Interviewer: The target is a sulfurtransferase TusA family protein from Thermoprotei.

Target sequence: MVVIDLRFREPGCSSHPVTKLSRVLKEFKGSEAVILVNPEDIPVKVLEVLIDRHGFKVVSVEEDLGYVKVFIRRV

Starting antibody Fv: VH: EVQLVESGGGLVQPGGSLRLSCAASGFTLSSYFMHWVRQAPGKGLEWVASIHSSYGAESYADSVKGRFTISADTSKNTAYLQMNSLRAEDTAVYYCARDLPNYSYRDDIGFDYWGQGTLVTVSS VL: DIQMTQSPSSLSASVGDRVTITCRASQSIGNRLAWYQQKPGKAPKLLIYSASSLQSGVPSRFSGSRSGTDFTLTISSLQPEDFATYYCQQKNNSKYTFGQGTKVEIK

Designer: All structures and outcomes here are computed predictions, and real binding may differ.

Interviewer: Numbering each chain sequentially, take H:aspartate 108 to arginine. This CDR-H3 residue only grazes the target's Lys45.

Designer: That is expected to help, so the mutant becomes the running best. H:Arg108 makes a backbone hydrogen bond with Lys45, and the pose shifts. H:Asp99 gains a salt bridge to Lys45, and L:Lys91 to the target's Glu48, while some CDR-H2 packing and a backbone bond from H:Asn102 disappear. The new charge pairs probably outweigh those losses.

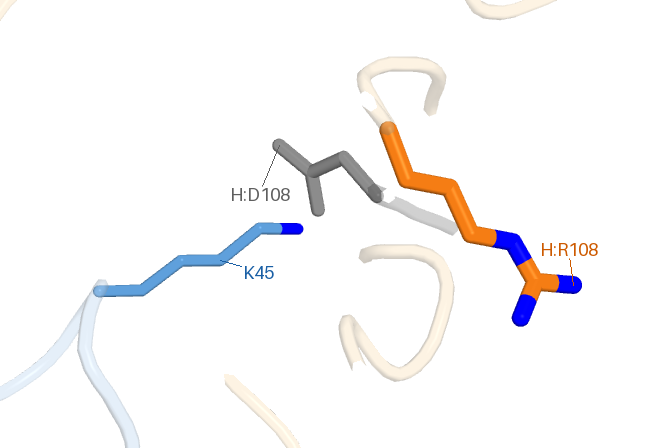
H:aspartate 108 to arginine beside the target's Lys45, with the old side chain gray, the new one orange and target residues blue. Dashes in these pictures mark polar contacts in a single prediction; some don't hold up in repeat predictions, and the text doesn't count them.

Interviewer: What about H:serine 59 to tyrosine, in CDR-H2? The serine brushes the target's Val49.

Designer: It is expected to hurt badly. No reliable pose emerges, so there are no contacts to read. Perhaps the ring is too bulky beside the target's helix.

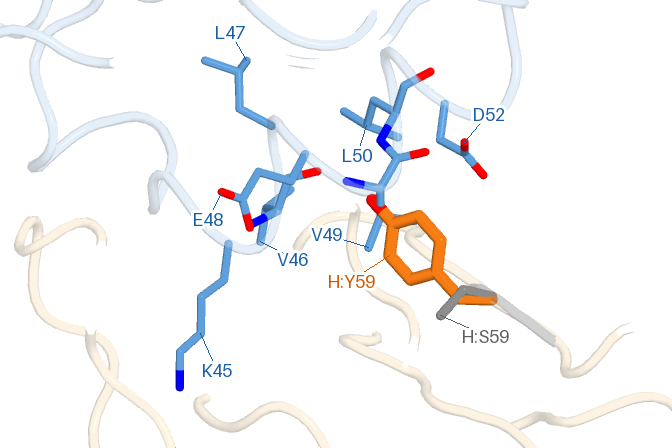
H:serine 59 to tyrosine, overlaid on the earlier pose near the target's Val49 and Asp52.

Interviewer: In CDR-L3, L:serine 94 to tyrosine? The serine rests against the target's Val49 and hydrogen-bonds to Asp52.

Designer: This swap is expected to hurt. Tyrosine lies against both residues but loses the hydrogen bond, and new heavy-chain contacts elsewhere don't compensate. The site may suit something more compact.

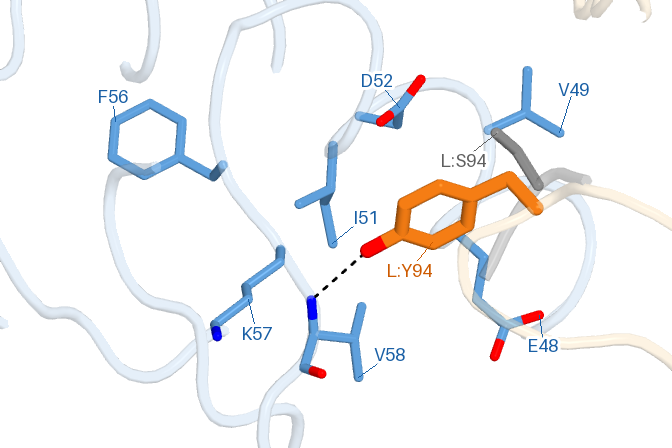
L:serine 94 to tyrosine near the target's Glu48, Val49 and Asp52.

Interviewer: And H:tyrosine 55 to arginine? The tyrosine covers the target's His16, Ile42, Pro43 and Val46, and hydrogen-bonds to the Asp41 backbone.

Designer: Expect it to hurt greatly, with no dependable pose. That largely nonpolar patch probably suits a flat ring better than a flexible, charged chain.

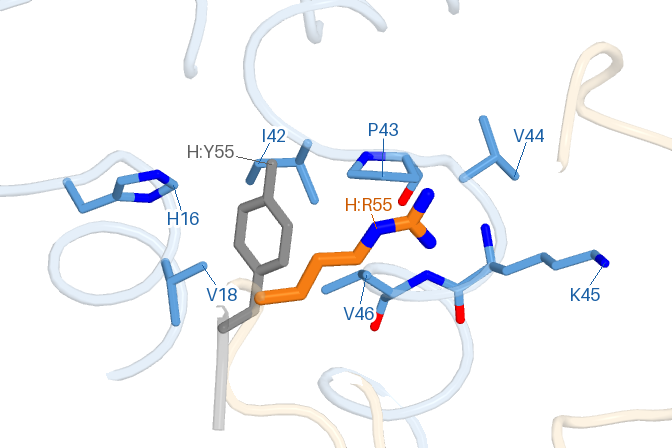
H:tyrosine 55 to arginine, overlaid on the earlier pose by the target's His16, Ile42, Pro43 and Val46.

Interviewer: Suppose we combine H:alanine 57 to tyrosine, H:tyrosine 105 to asparagine, H:arginine 106 to asparagine and L:serine 94 to alanine. On the target, H:Ala57 touches Val49, H:Tyr105 meets Glu63 and Val68, H:Arg106 pairs with Glu48 and touches Val58, and L:Ser94 contacts Val49 and Asp52.

Designer: Together they are expected to hurt severely. The mutant has no trustworthy pose. Crowding or lost polar bonds could be responsible, but no swap can be singled out.

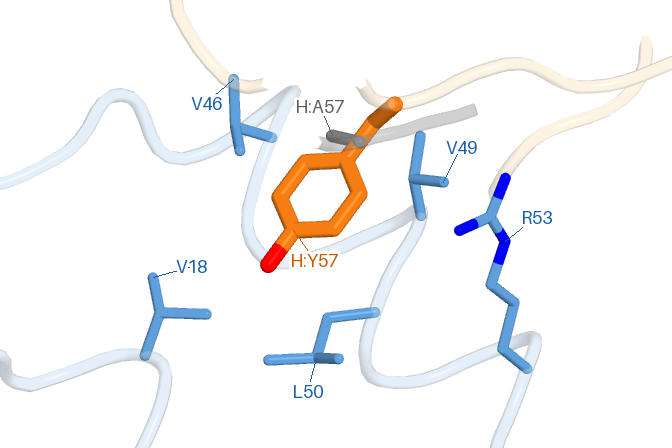
H:alanine 57 to tyrosine near the target's Val46, Val49 and Arg53.

Interviewer: How about L:serine 94 to threonine, again starting from that contact with the target's Val49 and bond to Asp52?

Designer: This is expected to help, and it joins the running best. Threonine nestles against the target's Glu48, Val49 and Asp52, though without the hydrogen bond. An extra methyl seems to improve the fit where tyrosine is too large.

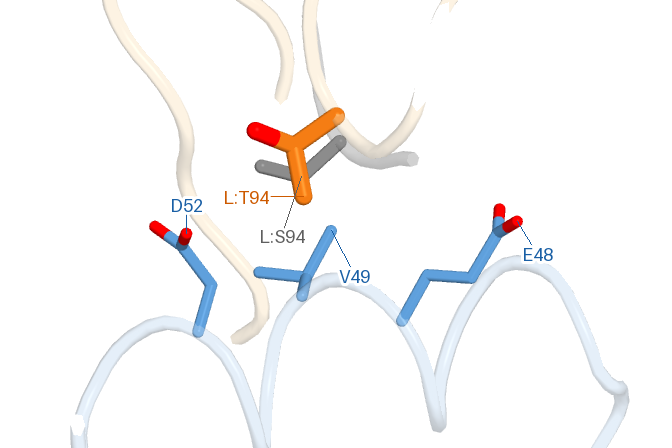
L:serine 94 to threonine against the target's Glu48, Val49 and Asp52.

Interviewer: Consider H:tyrosine 55 to arginine, H:aspartate 99 to valine, H:tyrosine 105 to phenylalanine and H:aspartate 107 to tyrosine. H:Tyr55 covers the target's patch around Pro43, H:Asp99 pairs with Lys45, H:Tyr105 touches Pro39 and Glu63, and H:Asp107 has no stable partner.

Designer: The set is expected to hurt a great deal, leaving the pose uncertain. Arginine at H:55 does that alone, so we learn little about the others.

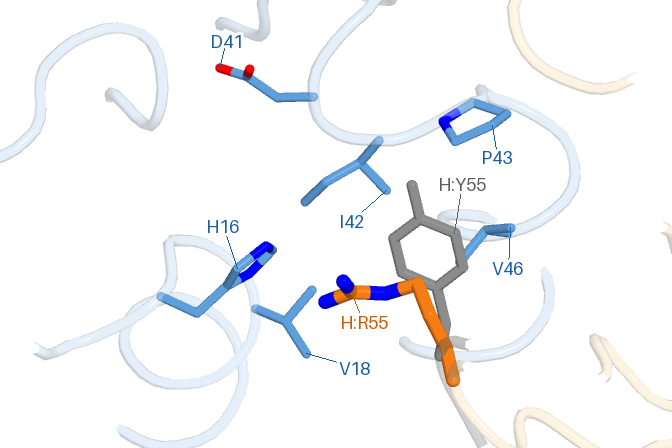
H:tyrosine 55 to arginine, overlaid on the earlier pose by the target's Val18, Asp41, Pro43 and Val46.

Interviewer: What of H:asparagine 102 to aspartate, H:tyrosine 105 to aspartate, H:arginine 108 to tyrosine and L:threonine 94 to serine? H:Asn102 skims the target's Pro43 through Lys45, H:Tyr105 meets Pro39 and Glu63, H:Arg108 bonds with Lys45, and L:Thr94 lies against Glu48, Val49 and Asp52.

Designer: This mutant is expected to hurt heavily, and no credible pose appears. It removes both earlier helpful swaps and may put an acid near the target's Glu63, but those causes can't be separated.

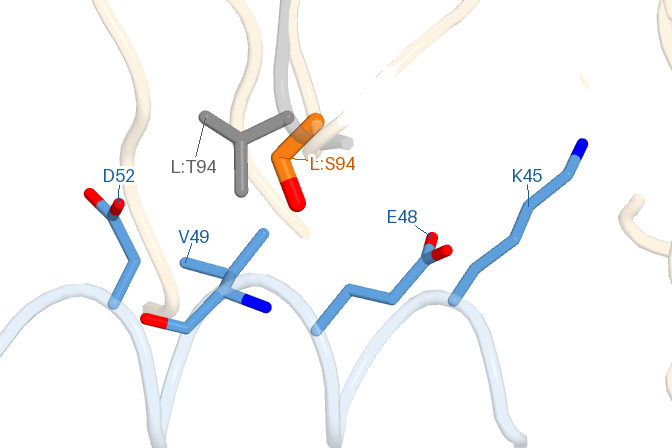
L:threonine 94 to serine, overlaid on the earlier pose near the target's Glu48, Val49 and Asp52.

Interviewer: Take H:aspartate 99 to histidine alone. The aspartate forms a salt bridge with the target's Lys45.

Designer: It is expected to hurt sharply, with no settled pose. Histidine is larger and lacks the negative charge, so the lysine presumably loses an important partner.

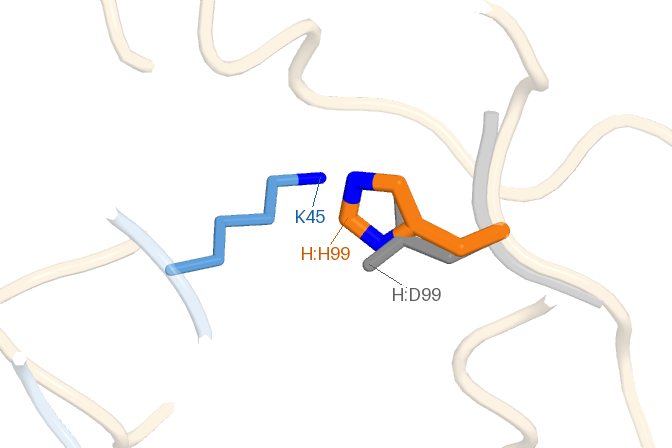
H:aspartate 99 to histidine, overlaid on the earlier pose beside the target's Lys45.

Interviewer: And H:glutamate 58 to aspartate, H:asparagine 102 to glutamate, H:serine 104 to arginine and L:asparagine 92 to aspartate? H:Glu58 grazes the target's Val49 and Arg53, H:Asn102 skims Pro43 through Lys45, and the others make no lasting contact.

Designer: The combination is expected to help, and the whole set enters the running best. H:Asp58 forms a salt bridge with the target's Arg53. H:Glu102 sits against Pro43 and Val44 and hydrogen-bonds to the backbone of Val44 and Lys45, plausibly because a carboxylate suits exposed amides at a helix's start. H:Arg104 just reaches Glu63, L:Asp92 stays unengaged, and H:Leu100 gains a backbone bond with Lys45. No single swap can take the credit.

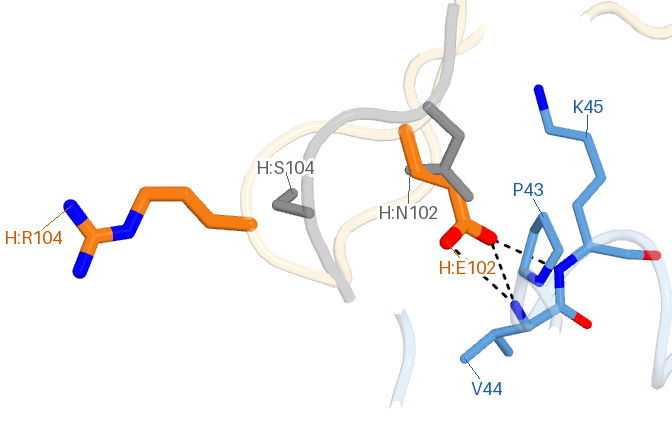
H:asparagine 102 to glutamate and H:serine 104 to arginine, with the target's Pro43, Val44 and Lys45.

Interviewer: What happens with H:serine 59 to aspartate? The serine now has no consistent target contact.

Designer: Little difference is expected, so serine stays. The aspartate lands near the target's Asp52, like charge beside like, without evident cost. Given the tyrosine result, size may matter more than charge here.

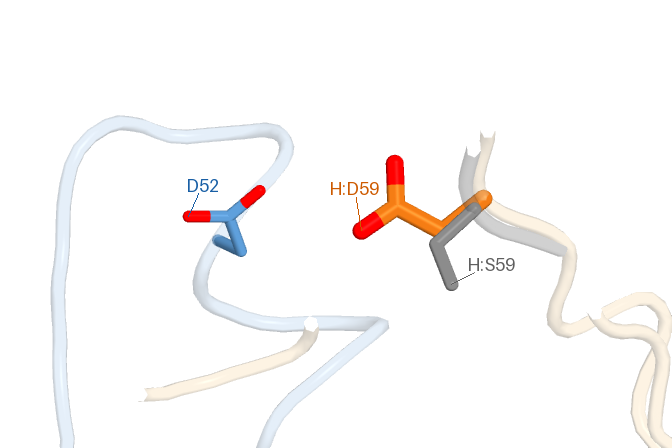
H:serine 59 to aspartate near the target's Asp52.

Interviewer: Now H:phenylalanine 33 to alanine, H:tyrosine 55 to arginine, H:aspartate 99 to glutamate and H:aspartate 107 to arginine. H:Phe33 lies across the target's Lys45, Val46 and Val49, and H:Tyr55 spans Asp41 through Pro43 and Val46. Both aspartates pair with Lys45, with H:Asp107 also near Glu48.

Designer: These are expected to hurt considerably, and the pose is unresolved. With arginine at H:55 included again, we can't tell whether glutamate would serve at H:99.

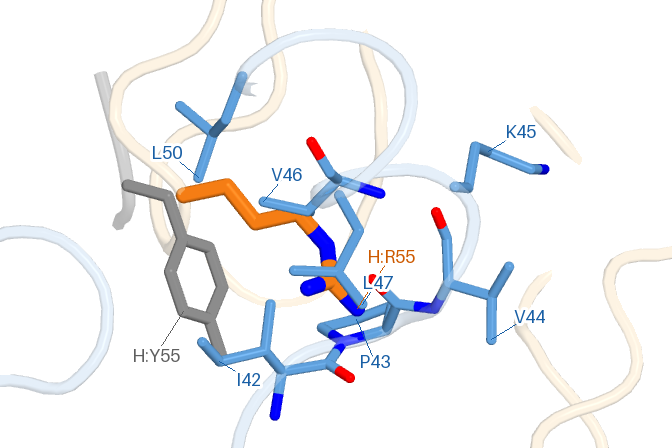
H:tyrosine 55 to arginine, overlaid on the earlier pose near the target's Ile42, Pro43 and Val46.

Interviewer: How does H:aspartate 58 to methionine fare, given the aspartate's salt bridge to the target's Arg53?

Designer: It is expected to be about neutral, and aspartate remains. Methionine only brushes the target's Val49 and Arg53. H:Tyr105 leaves Val68, while H:Asp107 escapes the like charge of Glu48. The Arg53 bridge looks dispensable, unless that relief masks its loss.

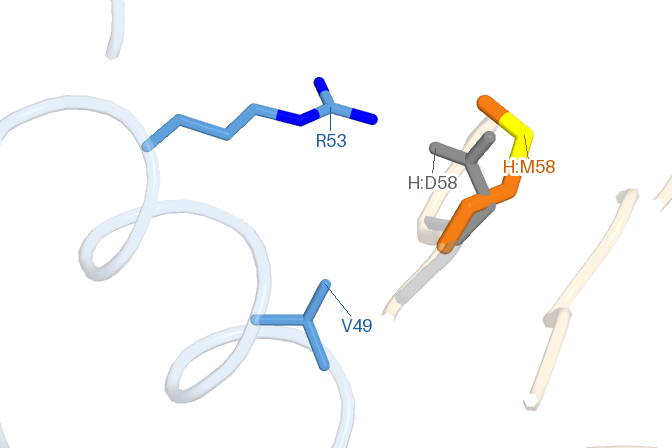
H:aspartate 58 to methionine beside the target's Val49 and Arg53.

Interviewer: In CDR-H1, H:phenylalanine 33 to valine? The ring spans the target's Lys45, Val46 and Val49.

Designer: That is expected to hurt. Valine keeps only the Lys45 contact. Although hydrophobic, it is apparently too short to cover the helix's valines.

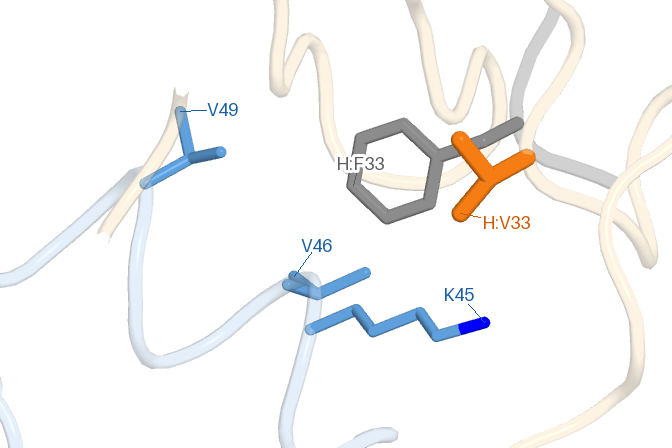
H:phenylalanine 33 to valine facing the target's Lys45, Val46 and Val49.

Interviewer: And H:aspartate 99 to arginine, at the salt bridge with the target's Lys45?

Designer: Expect this to hurt badly, with no convincing pose. Like histidine, arginine removes the acid, and it probably repels the lysine too.

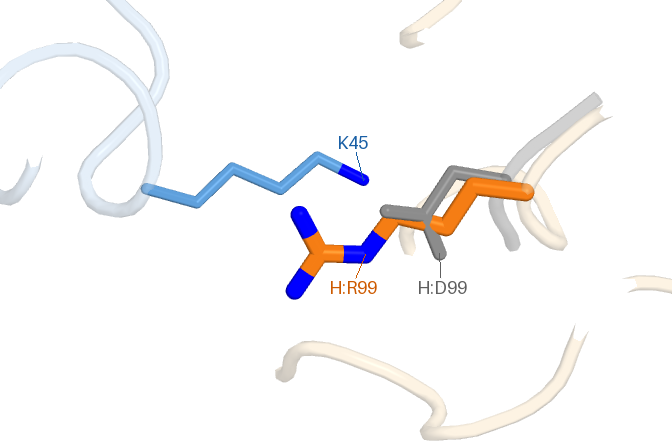
H:aspartate 99 to arginine, overlaid on the earlier pose beside the target's Lys45.

Interviewer: What about H:tyrosine 105 to arginine? The tyrosine leans on the target's Glu63 and Val68, both in strands.

Designer: No real change is expected, so tyrosine stays. Arginine merely grazes the target's Val44. H:Tyr103 gains contact with Pro39 and Pro43, and H:Arg104 with Pro39, while H:Glu102 loses its hold on Pro43 and Val44. The loop seems to trade one grip for another.

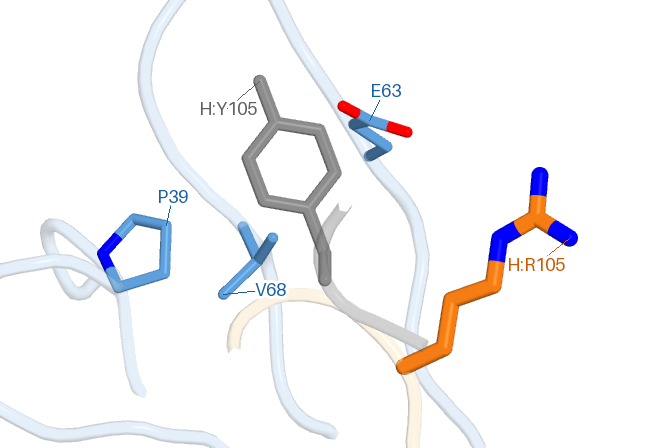
H:tyrosine 105 to arginine, with the target's Pro39, Glu63 and Val68.

Interviewer: Which design comes out best overall?

Designer: The one carrying H:Asp58, H:Glu102, H:Arg104, H:Arg108, L:Asp92 and L:Thr94. It is predicted to be far better than the start, with a confidently modelled interface.

Final sequence: VH: EVQLVESGGGLVQPGGSLRLSCAASGFTLSSYFMHWVRQAPGKGLEWVASIHSSYGADSYADSVKGRFTISADTSKNTAYLQMNSLRAEDTAVYYCARDLPEYRYRDRIGFDYWGQGTLVTVSS VL: DIQMTQSPSSLSASVGDRVTITCRASQSIGNRLAWYQQKPGKAPKLLIYSASSLQSGVPSRFSGSRSGTDFTLTISSLQPEDFATYYCQQKDNTKYTFGQGTKVEIK

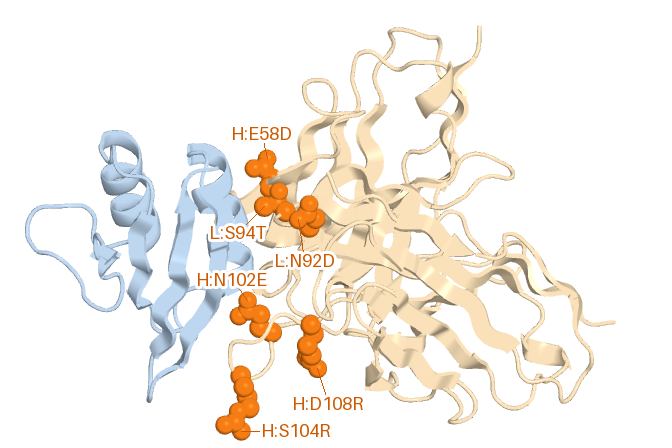
The final complex, with the target pale blue, the binder pale orange and side chains differing from the start as orange spheres.

Interviewer: So what does this target want from a binder?

Designer: The predictions favor gripping the target's helix around Lys45 and the loop leading into it. That means an acid at H:99 for Lys45, a broad hydrophobic ring at H:33 over Val46 and Val49, and tyrosine at H:55 on the Pro43 patch. They favor compact threonine at L:94, and arginine at H:108, which brings a pose pairing L:Lys91 with the target's Glu48. Glutamate at H:102 caps the helix backbone, though its own contribution is unproven. H:58 and H:105 appear more forgiving. The predictions argue against tyrosine's bulk at H:59 or L:94, shrinking H:Phe33, arginine at H:55, and histidine or arginine at H:99.